# Editing a minibinder against a bacterial transporter

The starting design is a 65-residue minibinder that rests its second and third helices against a largely helical surface of a bacterial transporter protein.

Target sequence: MKKLLASVALAAIALTGASAQAEDYPSRTIEVITHAGNGGGTDVTARMMMLRARRELGEDMVVLNKKGGGGAVAMDHYLDVPADGHAILVFTIGHAATVAKGKTKLTLDDIRPIARGTDDPQILMVRCGEYDNAEAFVAVQKDNALSYGTTHLGNINDVSAFMFTTKGGLQTPKIVPFDGGGELATQLLAGAVDVAVLNLAEAGSQIDAGEVCPIVVLADNRMNGLPDVSTAKELGIDVSFSTVRGFVVHKNTPDEVAEKIEASLFKAMNHGVYQGFLESVGLDSTSVAGSDVWGAQINAMTNDMNAALKELGFIE

Starting binder: MKKLSEEEIISLAVELIELEVDDETLGKIFKLVVNSPGNKNKTYEFISKVFSEFEKRKKEKEKKK

Here is the predicted structure of the unmutated complex.
Amino acid sequence: MKKLLASVALAAIALTGASAQAEDYPSRTIEVITHAGNGGGTDVTARMMMLRARRELGEDMVVLNKKGGGGAVAMDHYLDVPADGHAILVFTIGHAATVAKGKTKLTLDDIRPIARGTDDPQILMVRCGEYDNAEAFVAVQKDNALSYGTTHLGNINDVSAFMFTTKGGLQTPKIVPFDGGGELATQLLAGAVDVAVLNLAEAGSQIDAGEVCPIVVLADNRMNGLPDVSTAKELGIDVSFSTVRGFVVHKNTPDEVAEKIEASLFKAMNHGVYQGFLESVGLDSTSVAGSDVWGAQINAMTNDMNAALKELGFIE
Amino acid sequence: MKKLSEEEIISLAVELIELEVDDETLGKIFKLVVNSPGNKNKTYEFISKVFSEFEKRKKEKEKKK
């Protein structure tokens, strides 16, 4: 009698558990965990995605801001949540850097990529007319160190400049920091630096005026807004760095749940409200990508960040 | 020639979020209403205000049920 009652109870638990994972997802409020404060780009990206993702998933979604440790607090919190699809982590280039430094318990083996929401490439910009073409810009640096302006907020900007010159076989750049992209664009024009490392929208007015010229894009493909600007990869320099924000779940999330999350988020981010958001911050529909593209990018940027940090002496 | 106030622009952006028009049209209108000035940090701040208003109205509608 005890063995029969235990078998019935175990079977009931197993059936209930299977039904909750396969047929009843989502079954409660979904948390979208960020490392950022309210109102920043990561917070806004999550909230823009959630506008239509709630409809696609049929359940409410809330943002949970877990600040600290360059994303370590959010990532360490995420390791403790159930792997049932009711917690989604926003993963950024900052998280990749923190993983590469070993400053979190989370490794890339702990996460399953879902979808990318924003992809804002790093762009090398110069004063218009300074170089005949991208090839001339690269060639001059084989024998001459140039000064590269970067921003206080852009750990990625410094790494981008270093990785571009190192992988290009160029002279080591002199890094000159500035307080923001608008200031940096102005100081590039004033001759304070030779090169500015910026996102497209940070110099939009100076580019439109024909004063600042993008010369190399650090992306896998040319940007739709810059069809005539070569990528570093087209120049034989294997560098791709973007300010990225995307979504991941626990590695152990059931496949059917993760696939539903991917389909729902991908559809939500292709909705016109999200696309209008992308355009309002200088991006376009190429920012949105599925799990294969996003996963490959997470791996590549984490590995490149690890290599750069070792070379720069920040880790062993 | 009279420009809309920030509060009026926020209200319009919330209304656009709630519309069921085709995706391409909605995206173009939302971008125009948000008025992206080429400074993405200020654009993020503005969109954050839109979300505060959107969530407020959502909660008010839920209380009326």

The binder's Phe30, Tyr44, Ile47 and Phe51 cover a hydrophobic patch formed by target Val44, Met48, Leu51, Val273, Phe277 and Val281. Around it, binder Lys31, Glu55 and Lys58 form salt bridges with target Glu279, Arg54 and Asp60, respectively. Every structure and effect on binding described here comes from computation, not experiment.

Each variant is built on the best design so far, called the current lead.

## L19E

Against the starting design, L19E likely loses on binding. Binder Leu19, in a loop, only grazes target Arg52. Glutamate could in principle pair with that arginine, but it makes no lasting target contact. Leucine stays.

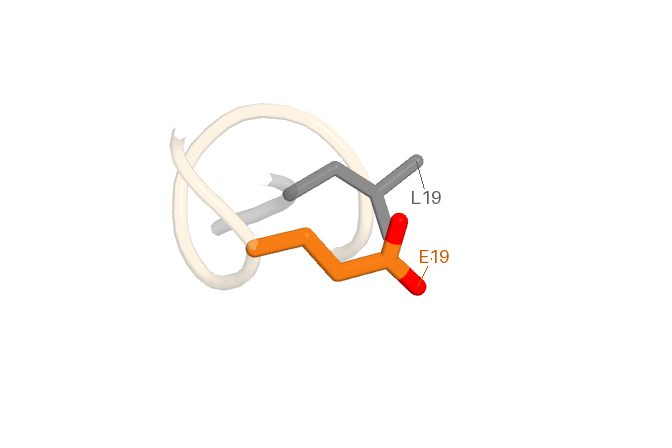
L19E, with the old binder overlaid on the new pose, the old side chain gray and the new orange; target residues, elsewhere blue, are too distant to appear. In every panel, a dashed line is a polar contact in that particular model; the text follows the consensus of the predictions, so the two can differ.

## K31Y and F51Y

For this binder, K31Y with F51Y is predicted to hinder binding severely. Binder Lys31 had paired with target Glu279, while Phe51 lay against target Arg47, Met48 and Leu51. The variant cannot be placed reliably. Losing the charge pair or burying a hydroxyl could each be responsible, and neither edit is kept.

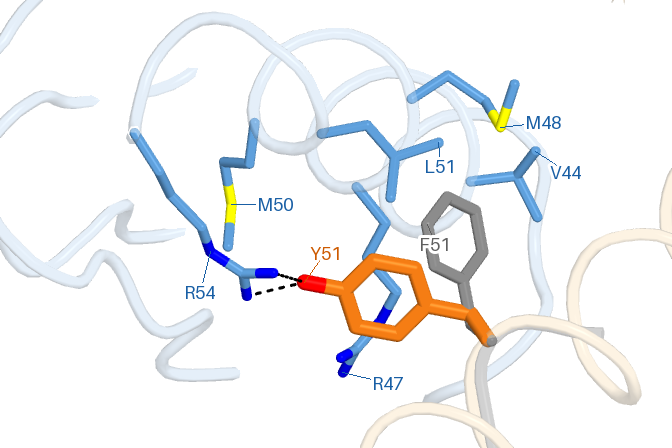
F51Y among target Val44, Arg47, Met48 and Leu51.

## I29L

The I29L variant is predicted to bind better than the current lead. Neither side chain at this helix 2 position steadily touches the target, so the contacts do not explain the gain. I29L is carried forward.

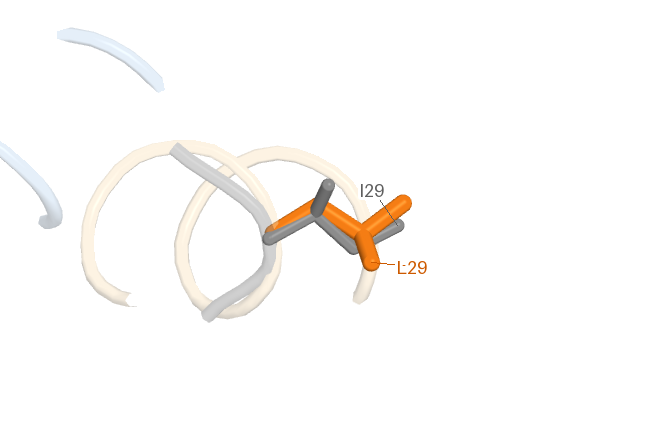
I29L, with no target residue near enough to draw.

## G27D and I47K

With G27D and I47K, computed binding is judged far worse, and no dependable pose emerges. Binder Gly27 had skimmed target Gly272 and Gly276, and Ile47 had rested on target Val44 and Phe277. Aspartate may crowd the first site, while lysine would bring a charge into the nonpolar second. Both are dropped.

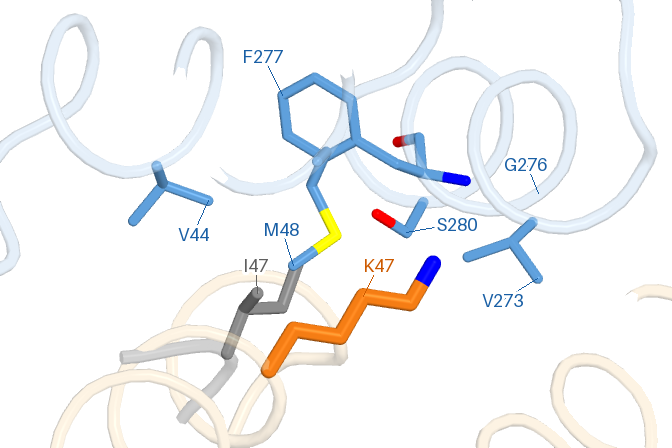
I47K near target Val44, Met48 and Phe277.

## I17L and V34K

The predicted effect of I17L with V34K is a large reduction in binding. Binder Leu17 touches target Leu51 as isoleucine did, and Lys34 leans on target Ser280, which valine only brushed. However, binder Phe30 loses target Phe277, and binder Phe54 loses target Leu51. These losses may outweigh new polar contacts elsewhere. The current lead stands.

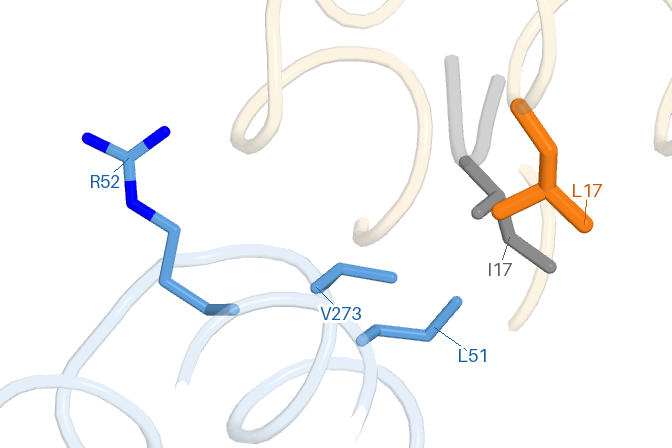
I17L beside target Leu51, Arg52 and Val273.

## L19E in the Leu29 background

Compared with the current lead, which now contains Leu29, the binder carrying L19E shows a large loss of predicted affinity. Glu19 again finds no steady partner. Binder Asp23 gains a salt bridge to target Arg52, but Ile17 loses its backbone hydrogen bond to that arginine, and Phe30 parts from target Phe277. The harm may therefore be indirect, and Leu19 is retained.

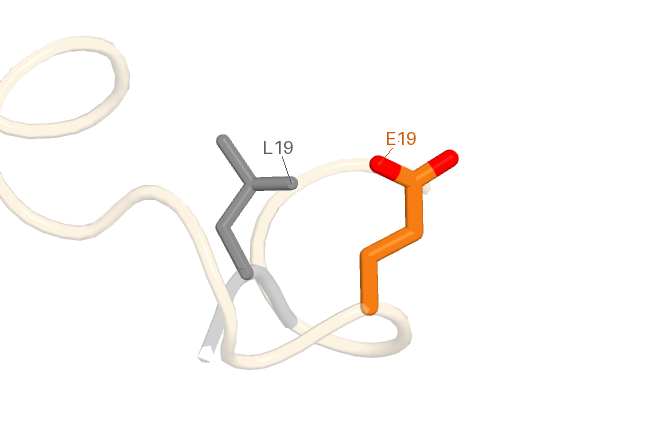
L19E, with no target residue within drawing range.

## D23E

Against the current lead, D23E likely loses heavily on binding. In helix 2, the longer glutamate keeps aspartate's hydrogen bond to target His271 and adds salt bridges to target Arg52 and Arg55. Yet the binder's Ile17 hydrogen bond disappears, as do the contacts of Phe30 with target Phe277 and Phe54 with target Leu51. Peripheral charge pairs seem a poor exchange for these, so Asp23 stays.

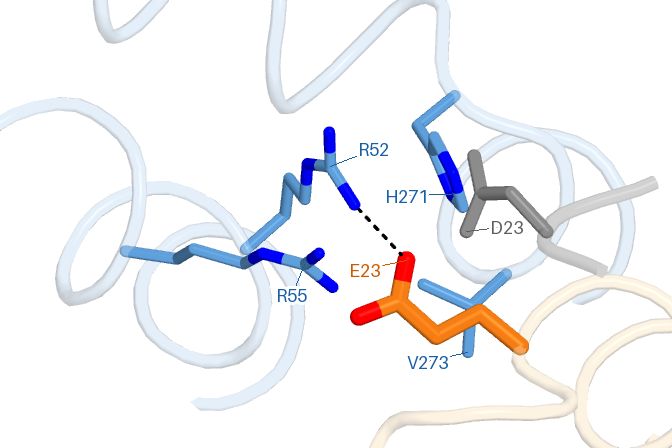
D23E with target Arg52, Arg55, His271 and Val273, the old binder overlaid on the new pose.

## I47Y and F51D

Together, I47Y and F51D are expected to hinder binding greatly. Both original helix 3 residues cover the target's hydrophobic patch, and the variant has no trustworthy pose. Tyrosine may be too bulky beside target Val44 and Phe277, and aspartate would be costly to strip of water beside target Met48. Neither is adopted.

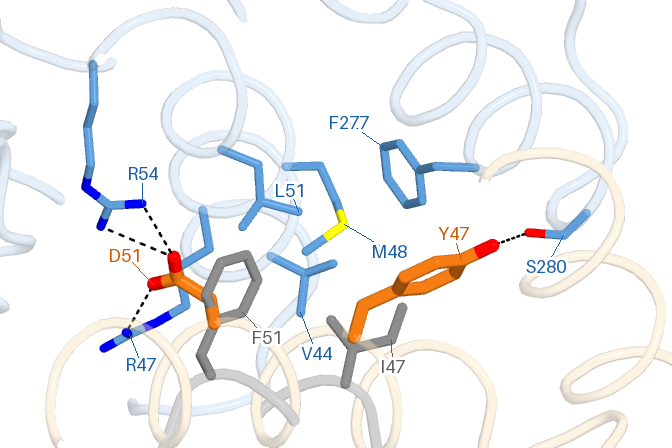
F51D and I47Y with target Val44, Arg47, Met48, Leu51 and Phe277.

## S36A and E55K

In modelled binding, the variant with S36A and E55K performs far worse than the current lead, and its placement is uncertain. Alanine lacks the hydroxyl with which binder Ser36 can bond to the backbone of target Ser280. Lys55 puts a like charge where glutamate paired with target Arg54. Either could matter, and both are discarded.

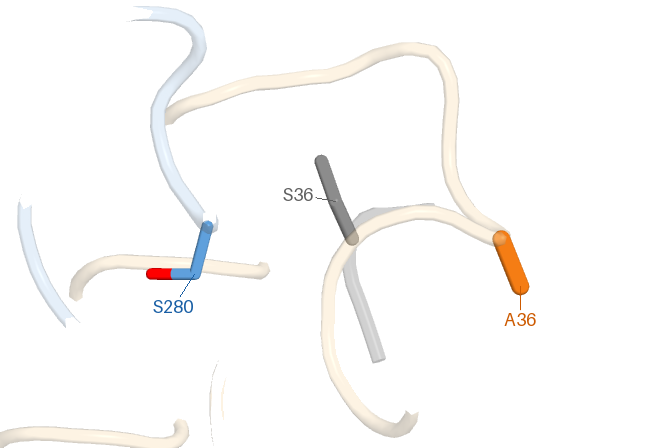
S36A near target Ser280, with the variant overlaid on the earlier design's pose.

## F30Q

The F30Q variant's computed binding is judged far worse. From helix 2, binder Phe30 had contacted target Met48, Val273, Gly276 and Phe277. With polar glutamine there, no reliable pose is found. This single edit suggests that the site depends on a large nonpolar group, and Phe30 remains.

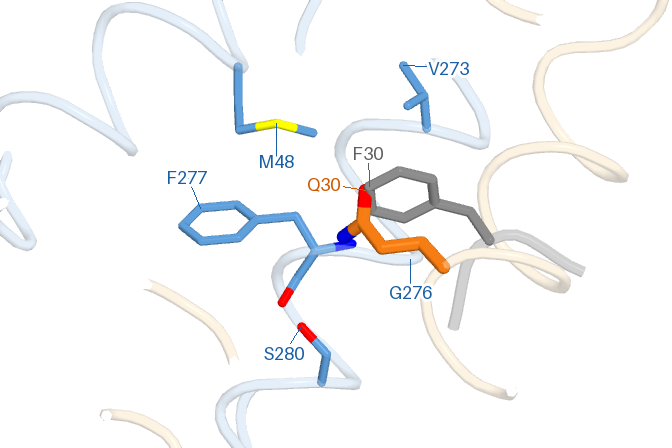
F30Q among target Met48, Val273, Gly276 and Phe277.

## L16P and E55M

The expected effect of L16P with E55M is a steep reduction in binding, with no clear pose. Binder Leu16 only brushes target Val273, but proline could disrupt helix 1. Methionine, being uncharged, cannot keep the Glu55 salt bridge to target Arg54. The pair is set aside.

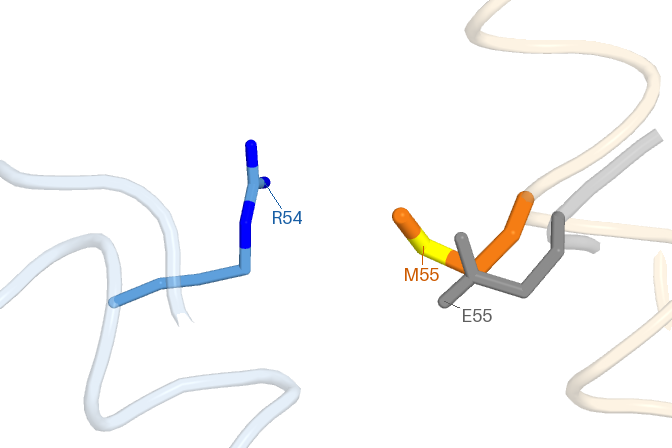
E55M beside target Arg54.

## S48R and K58E

The binder carrying S48R and K58E shows a large loss of predicted affinity. Binder Ser48 had fitted against target Gly39, where arginine may lack room. Glu58 might attract target Arg54, but gives up lysine's pairing with target Asp60. Without a credible pose, both readings are tentative. The current lead is unchanged.

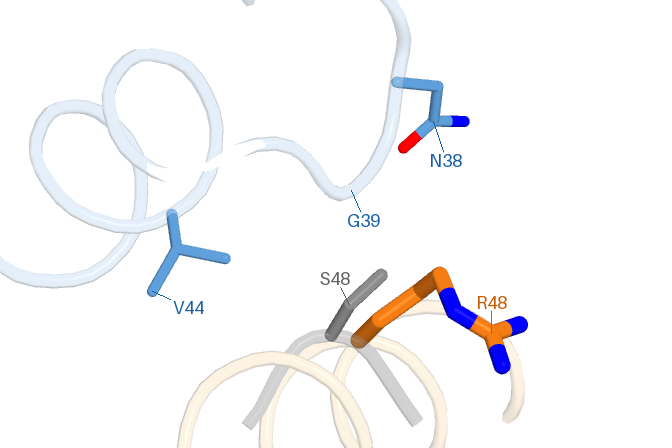
S48R near target Asn38, Gly39 and Val44.

## G27L and Y44H

G27L with Y44H likely loses on binding by a wide margin. Binder Leu27 meets target Gly276 more fully than glycine did. His44 retains target Gly41 and Val44, but lacks tyrosine's contacts with target Phe277 and Val281 and its hydrogen bond to Arg245. The smaller ring plausibly leaves this site underfilled, although its effect is not isolated. Neither edit is kept.

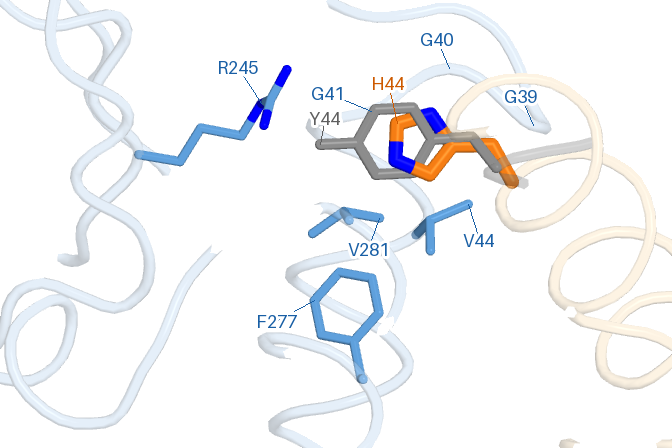
Y44H with target Gly41, Val44, Arg245, Phe277 and Val281.

## F51L and S52K

For this binder, F51L with S52K is predicted to help binding greatly. In helix 3, leucine keeps phenylalanine's contacts with target Arg47, Met48 and Leu51 and adds Val44. Binder Lys52 grazes target Asn38, whereas serine had no steady partner. Elsewhere, binder Asn35 gains a hydrogen bond to the backbone of target Ser280, while binder Lys31 and Lys40 lose salt bridges to target Glu279 and Asp120.

Branched leucine may fit the patch more snugly than a flat ring, but the credit belongs to the pair. Both edits join the current lead.

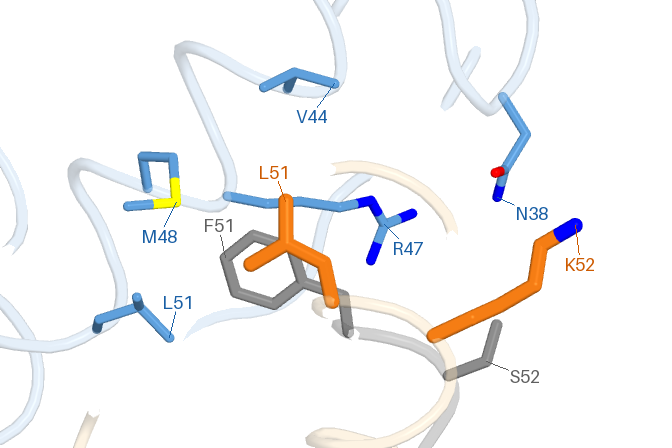
F51L and S52K with target Asn38, Val44, Arg47, Met48 and Leu51.

## N41I and S48G

The variant with N41I and S48G is predicted to bind worse than the current lead. Binder Asn41, in a loop, lightly touched target Ala201 through Gly204, while isoleucine holds no contact. Gly48 trades serine's packing against target Gly39 for a glancing touch on Val44, and may also loosen helix 3. Both edits are dropped.

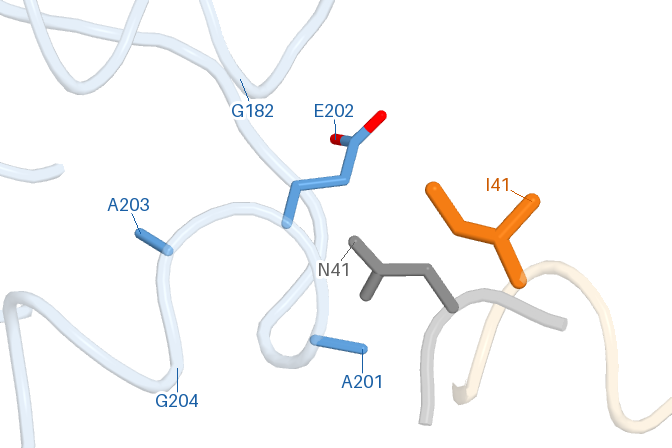
N41I near target Ala201, Glu202, Ala203 and Gly204.

## D23Y and K52T

With D23Y and K52T, computed binding is judged far worse. Binder Tyr23 reaches target Val273 but lacks aspartate's hydrogen bond to the backbone of target Gly272, and Thr52 loses the light touch on target Asn38. The pose shifts, and binder Leu26 and Phe30 both leave target Val273, perhaps displaced by the tyrosine. Neither edit is retained.

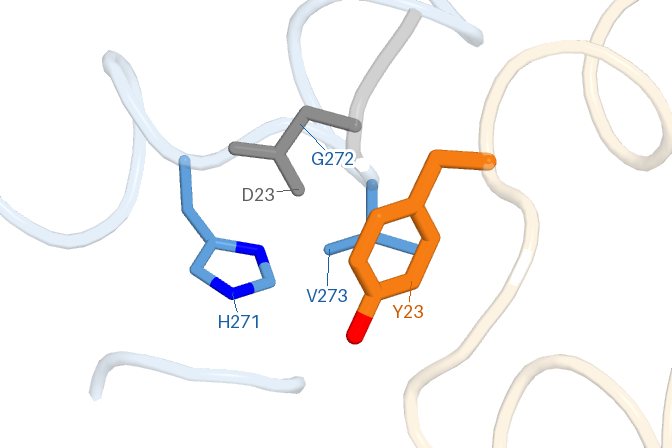
D23Y with target His271, Gly272 and Val273, the old binder overlaid on the new pose.

## The resulting design

The best design overall carries I29L, F51L and S52K. It is predicted to bind far better than the start, with a confidently modelled interface.

Final binder: MKKLSEEEIISLAVELIELEVDDETLGKLFKLVVNSPGNKNKTYEFISKVLKEFEKRKKEKEKKK

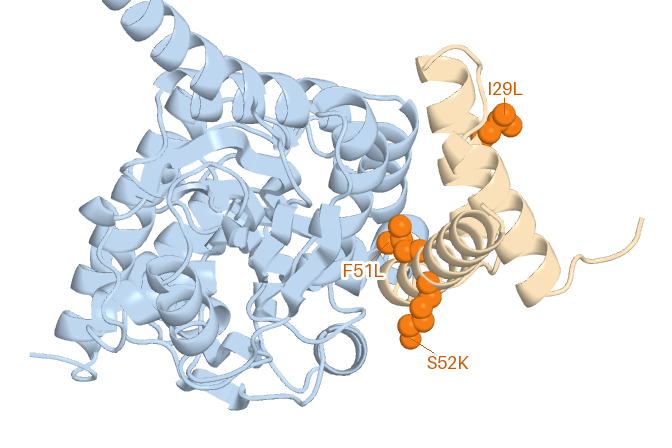
The final complex, with the target pale blue, the binder pale orange and the side chains changed by I29L, F51L and S52K as orange spheres.

## What this target wants

The predictions favor close nonpolar coverage of target Val44, Met48, Leu51, Val273 and Phe277. On the binder, that means an aromatic ring at 30, aliphatic side chains at 47 and 51, and a tyrosine at 44 that also reaches target Arg245. Of these positions, only 30 is tested alone, and Leu51 is favored in company with Lys52. Away from the contacts, leucine is preferred to isoleucine at 29.

Around the rim, the favored binder keeps small residues at 27 and 48, aspartate at 23, and Glu55 and Lys58 opposite target Arg54 and Asp60. The predictions argue against polar or charged groups in the hydrophobic centre, glutamate at binder position 19, and extra salt bridges that come at the expense of central packing.